Designing a minibinder for a PadR regulator domain

A tryptophan on a loop sits amid helices at this site on the target, a transcription regulator PadR N-terminal domain-containing protein from Chloroflexota. The binder has 68 residues and touches it with two helices. All structures and binding effects described here are computed, and none has been measured.

Target sequence: MEGISVSETRLATLSLLRHGPLHGYEIKKTLERECIDMWSAIPLATLYNELNKMTREGFIEKAGIQVESGRARSMFEITERGRSAFVEMVREAWLVNQPVPIPLFIAVAALDVLPQDELVGLIRRRIRIVEKQCDIVEPQDENGHVRDGPFLGVRAVTDRFRAHLEAELGWLQGLLERVENGET

Starting binder: SDYDPDELNITDAKFLAIYHFALHMVYFFLYLAAKKAGDKAAKLLKKNHDKELKRFVKYYKKYKELAQ

Co-folded model of the target and the binder:
Amino acid sequence: MEGISVSETRLATLSLLRHGPLHGYEIKKTLERECIDMWSAIPLATLYNELNKMTREGFIEKAGIQVESGRARSMFEITERGRSAFVEMVREAWLVNQPVPIPLFIAVAALDVLPQDELVGLIRRRIRIVEKQCDIVEPQDENGHVRDGPFLGVRAVTDRFRAHLEAELGWLQGLLERVENGET
Amino acid sequence: SDYDPDELNITDAKFLAIYHFALHMVYFFLYLAAKKAGDKAAKLLKKNHDKELKRFVKYYKKYKELAQ
């Protein structure tokens, strides 16, 4: 889980800087305002260390220093090497598999730890949770029309959530049947 | 909003936060690209970005409250 956060910091920073130079403080404020630091585990306390690393690696460069409010502030600019690195990171993002949660692996490997009736109950409860989540991502308005707009990237997010939930539901339903039938 | 936060359990609040965060992130980066390019879609992308960010903040606050 923690290994993903290093790549996310670089990806987010380069994604901002590809649109023009920014002060380090502007990068920090943008990540805060967009709440990117809340979910993606980008530790803002280490943002400046990462900016310094990317500078040494040649992905970004200092474009100037200005003093504002009594503090010297570095302006950062993406380099051509940085633009190439961003494109490679986008290619890799398409090819990297998401890790499967370790607690679920352990739970499935230890099916005998719970009495059958309790295991059936937990599986049924998880099915109900997934069914509700399917309803949440249903692309409907009050008239059943799609509401995600014309942008493929936005629809792709909802479609991906839905595809994963449907696969999870199918897997749980199959598991439930096998557990109920005693593995015959 | 689409769902009243005061009627959400912790599981629903967390899922809604995750879902709307994802939508908001895509709108944000599409908006940055559209703004740089002078694309007329930037205004709609910004409007939808603001809406999804507000939804995320609403559900994330409820999730954190329930997780306390």

What happens with tryptophan in place of the binder's Ile18 and glutamine in place of Ala33?

Prediction: Stability is essentially unchanged, and the starting design stays. Both positions lie in the first helix. Tryptophan meets the target's Trp39 and Phe161, as isoleucine does, and position 33 still only grazes target His19, so the extra bulk finds no new partner.

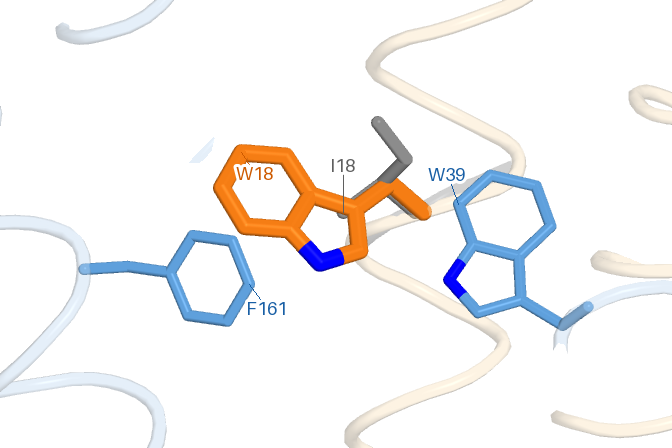
Tryptophan in place of Ile18 near Trp39 and Phe161, with the old side chain gray, the new one orange and target residues blue. Only one of the repeated predictions is pictured each time, with dashes for its possible hydrogen bonds; the description keeps to bonds found in a majority of the models.

What about lysine in place of Phe15, with methionine in place of both Phe28 and Tyr60?

Prediction: This is computed to be unfavorable, and the variant cannot be placed reliably. Phe15 normally rests against the target's Gln133, Ile136, Val137, Phe161 and Leu165, a largely oily patch that probably suits a charge poorly. Phe28 also normally meets target Leu16, Thr30 and Glu34, and Tyr60 meets Met38 and Trp39, so the blame may be shared.

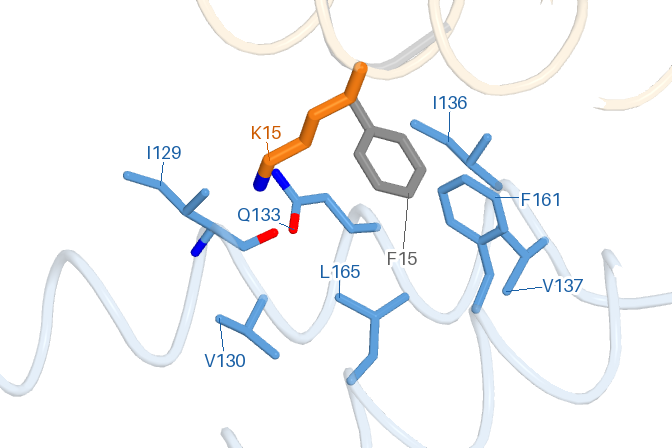
Lysine in place of Phe15, laid onto the earlier pose near target Ile136, Val137 and Phe161.

How does the binder fare with histidine in place of Phe15 and alanine in place of Leu23?

Prediction: The pair is predicted to destabilize the complex greatly, leaving its arrangement uncertain. Histidine keeps a ring but is more polar, while alanine may be too short to reach Leu23's partner, target Val157.

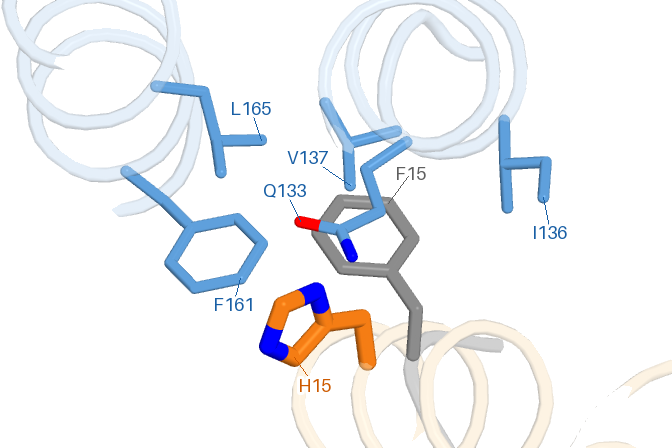
Histidine in place of Phe15 near target Ile136, Val137 and Phe161.

What follows from asparagine in place of Ile18 and lysine in place of Leu44?

Prediction: The effect is about neutral, and neither is kept. Asparagine gives up target Phe161 but hydrogen-bonds to Trp39. In the second helix, position 44 and Ala41 lose target Phe151, which the binder's Leu30 picks up. These exchanges may cancel.

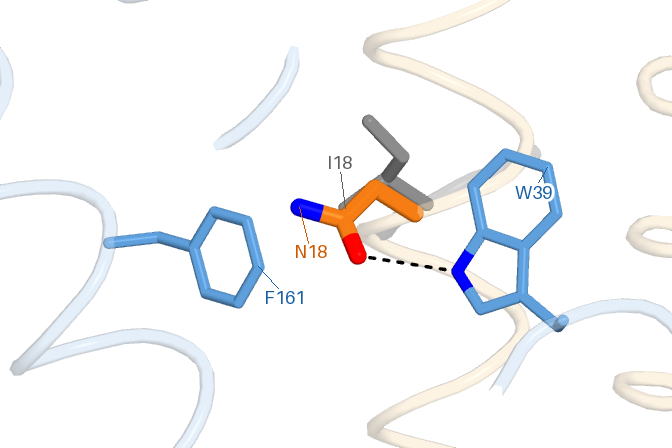
Asparagine in place of Ile18 near target Trp39 and Phe161.

What about leucine in place of Phe15, lysine in place of Leu32 and glycine in place of Ala33?

Prediction: The combination is computed to be unfavorable, with no dependable binding geometry. Leucine may underfill the patch around Phe15, lysine puts a charge where Leu32 meets target His19, and glycine can loosen a helix. The effects cannot be separated.

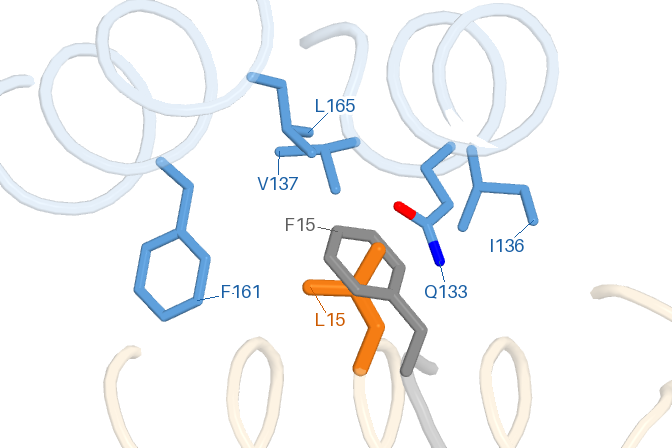
Leucine in place of Phe15 near target Ile136, Phe161 and Leu165.

What does valine do in place of both Ile18 and Ala22?

Prediction: It makes little difference, and the starting design remains. Val18 keeps target Trp39 but loses Phe161, while Val22 touches Phe161 and adds Val157. The binder's Leu23 and Val26 let go of Val157, so contact seems merely redistributed.

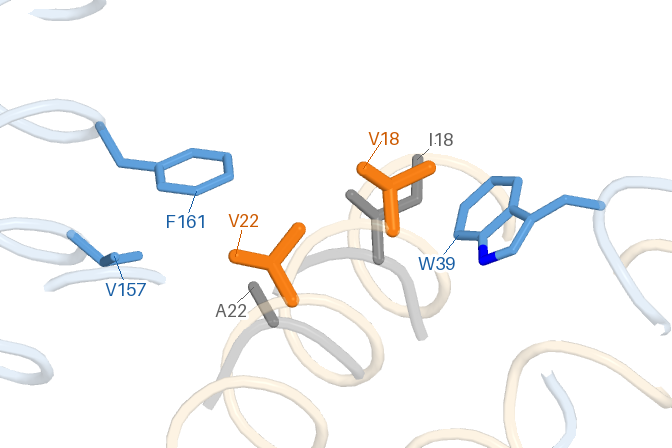
Valine in place of Ile18 and Ala22 near target Trp39, Val157 and Phe161.

And methionine in place of Tyr27, with tyrosine in place of Leu32?

Prediction: These first-helix changes are predicted to stabilize the complex, giving a new best design so far. Met27 keeps target Val154 but drops a hydrogen bond to the backbone of Asp148. Tyr32 spans target Leu16 and His19, where leucine reaches only His19, and the binder's Phe29 gains target Ala12. Broader coverage plausibly outweighs the lost bond.

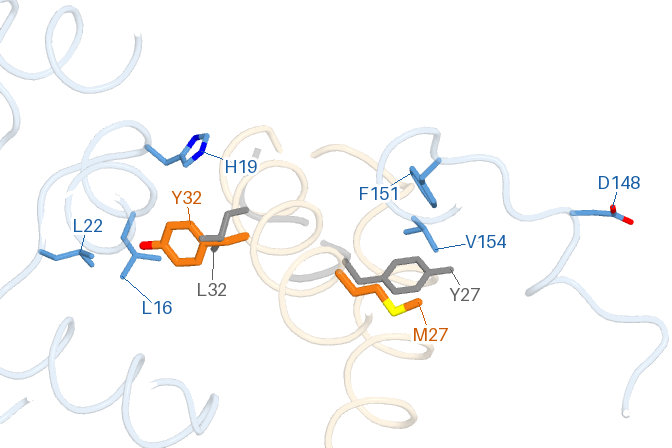
Methionine in place of Tyr27 and tyrosine in place of Leu32, near target Leu16, His19, Asp148 and Val154.

On that design, what comes of glutamine in place of Asp2 and valine in place of Ile18?

Prediction: The result is computed to be unfavorable, and both are dropped. Position 2, in a loop, has no lasting target contact either way, and valine retains target Trp39 and Phe161. The contacts do not explain the decline.

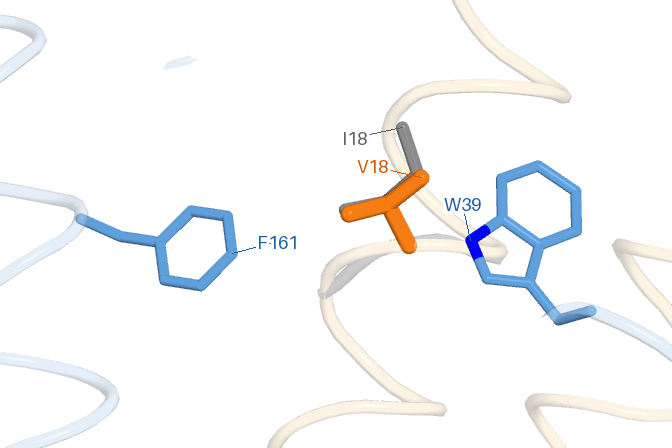
Valine in place of Ile18 near target Trp39 and Phe161.

What happens with arginine in place of His24 and histidine in place of Leu53?

Prediction: This is computed to be favorable, and both carry forward. His24 already hydrogen-bonds to the backbone of target Glu34. The longer, positive arginine adds a salt bridge with Glu34 and a bond to the backbone of Arg33, which probably explains the gain. His53 leaves target Cys35, which the binder's Phe21 and Phe29 now touch.

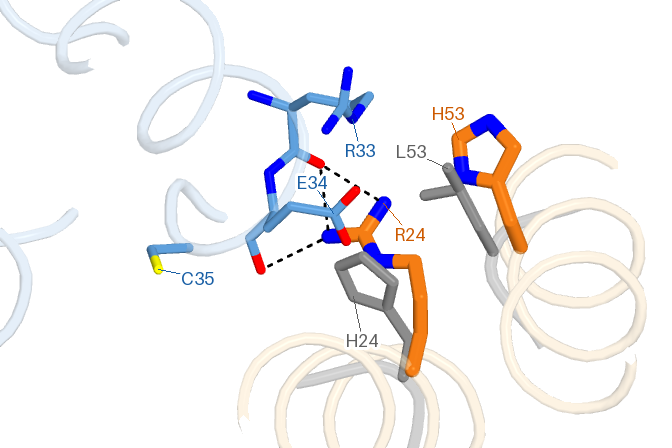
Arginine in place of His24 and histidine in place of Leu53, near target Arg33, Glu34 and Cys35.

What about aspartate in place of Asn9, arginine in place of Glu52 and tyrosine in place of Phe56?

Prediction: Together they are predicted to stabilize the complex, and this becomes the best design so far. In the second helix, Arg52 forms a salt bridge with target Asp148, where the like-charged glutamate holds no contact. Phe56 only brushes target Met38, whereas tyrosine rests against it and hydrogen-bonds to its backbone. Loop position 9 stays clear of the target. Either new bond may contribute.

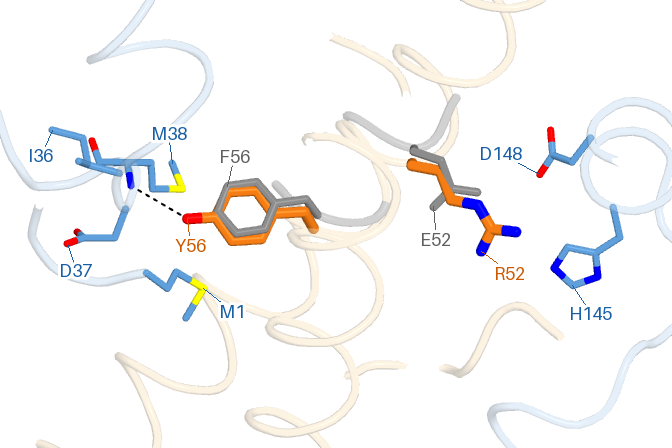
Arginine in place of Glu52 and tyrosine in place of Phe56, near target Met38 and Asp148.

How about arginine in place of Phe28, lysine in place of Ala41 and phenylalanine in place of Tyr56?

Prediction: The variant is computed to be strongly unfavorable, and the binder shifts position. Arg28 bonds to target Ser15 and Glu34 but abandons the ring's contacts with Leu16 and Thr30. Lys41 loses target Phe151, and Phe56 loses the bond to Met38. The new polar links apparently cannot repay these losses.

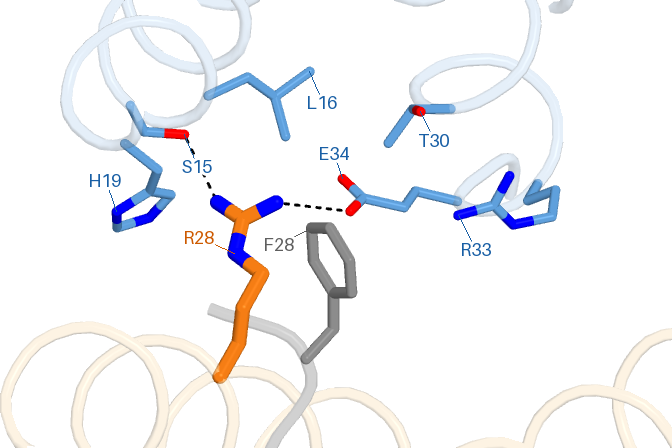
Arginine in place of Phe28 near target Ser15, Leu16, Thr30 and Glu34.

What follows from leucine in place of Phe15 and aspartate in place of Tyr19?

Prediction: This is predicted to destabilize the complex severely, and no trustworthy arrangement emerges. Both original rings lie against target Val137 and Phe161. Shrinking one and swapping the other for a charge probably undermines that nonpolar cluster.

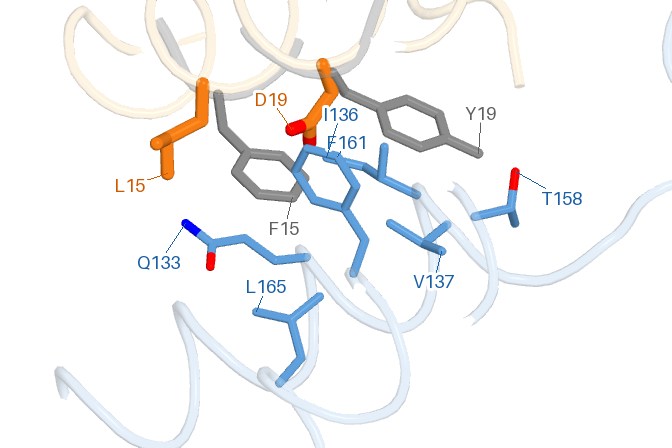
Leucine in place of Phe15 and aspartate in place of Tyr19, laid onto the earlier pose near target Val137 and Phe161.

What if leucine returns in place of Tyr32, and glutamate in place of Arg52?

Prediction: The double reversal is computed to be unfavorable. Position 32 loses target Leu16, and the salt bridge to Asp148 disappears. This supports the value of the tyrosine, the arginine or both, without distinguishing them.

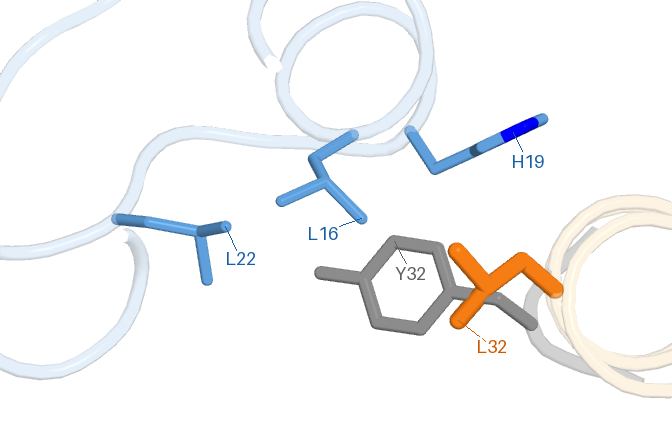
Leucine in place of Tyr32 near target Leu16, His19 and Leu22.

And methionine in place of Leu23, with alanine in place of Lys64?

Prediction: Stability stays about level, and neither is adopted. Methionine, similarly nonpolar, keeps target Val157. Alanine nearly loses lysine's contact with target Trp39, suggesting that this contact matters little.

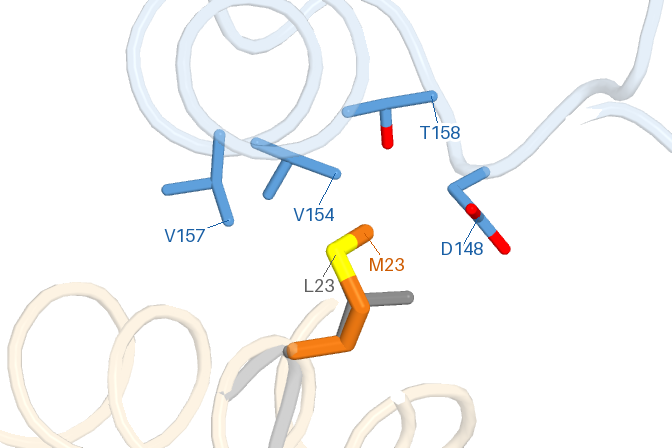
Methionine in place of Leu23 near target Val154, Val157 and Thr158.

What comes of isoleucine in place of Tyr19, glutamate in place of Arg24 and phenylalanine in place of Tyr32?

Prediction: The set is computed to be highly unfavorable. Glu24 brings a negative charge toward target Glu34, forfeiting the salt bridge and backbone bonds. Ile19 loses target Val137, and the binder's Phe15 slips off Phe161. Phe32 keeps target Leu16 and His19 and adds Leu22, making it the least likely cause.

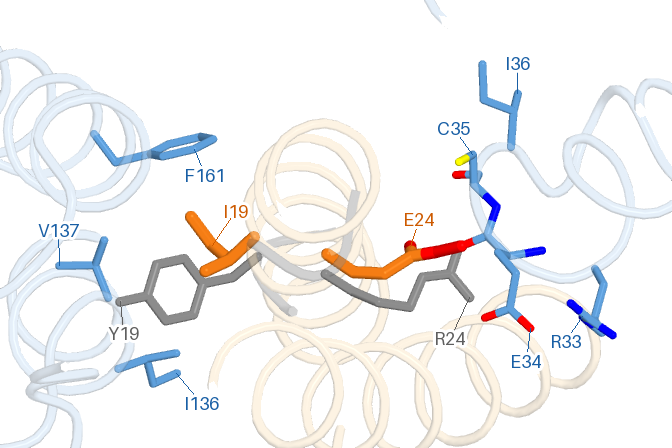
Isoleucine in place of Tyr19 and glutamate in place of Arg24, near target Glu34, Val137 and Phe161.

The best design overall carries Asp9, Arg24, Met27, Tyr32, Arg52, His53 and Tyr56. It is predicted to bind far better than the start, with a confidently modelled interface.

Final binder: SDYDPDELDITDAKFLAIYHFALRMVMFFLYYAAKKAGDKAAKLLKKNHDKRHKRYVKYYKKYKELAQ

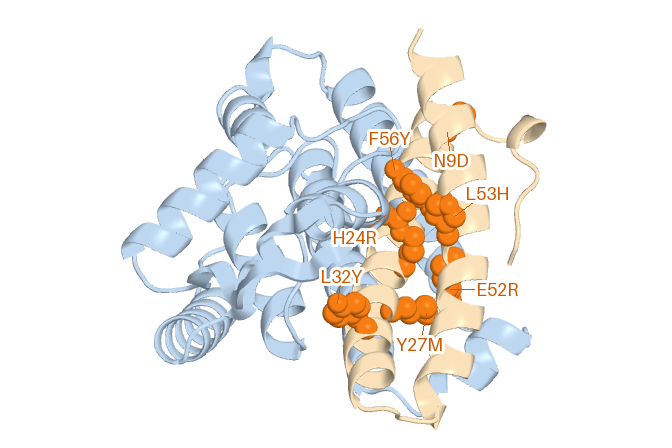
The final complex, with the target pale blue, the binder pale orange and side chains differing from the start as orange spheres.

What does this target want from a binder?

The predictions favor an aromatic first helix: Phe15 and Tyr19 against the target's Val137 and Phe161, Phe28 against its Leu16 and Thr30, and a ring at position 32 across its Leu16 and His19. They also favor arginines at binder positions 24 and 52, facing target Glu34 and Asp148, and tyrosine at 56 to reach the backbone of Met38. Position 18 appears fairly tolerant, and position 23 accepts leucine or methionine.

They argue against replacing Phe15, putting charges in place of the interface rings, or pointing acidic side chains at the target's acids. Because every variant combines changes, the role of each single position remains an inference.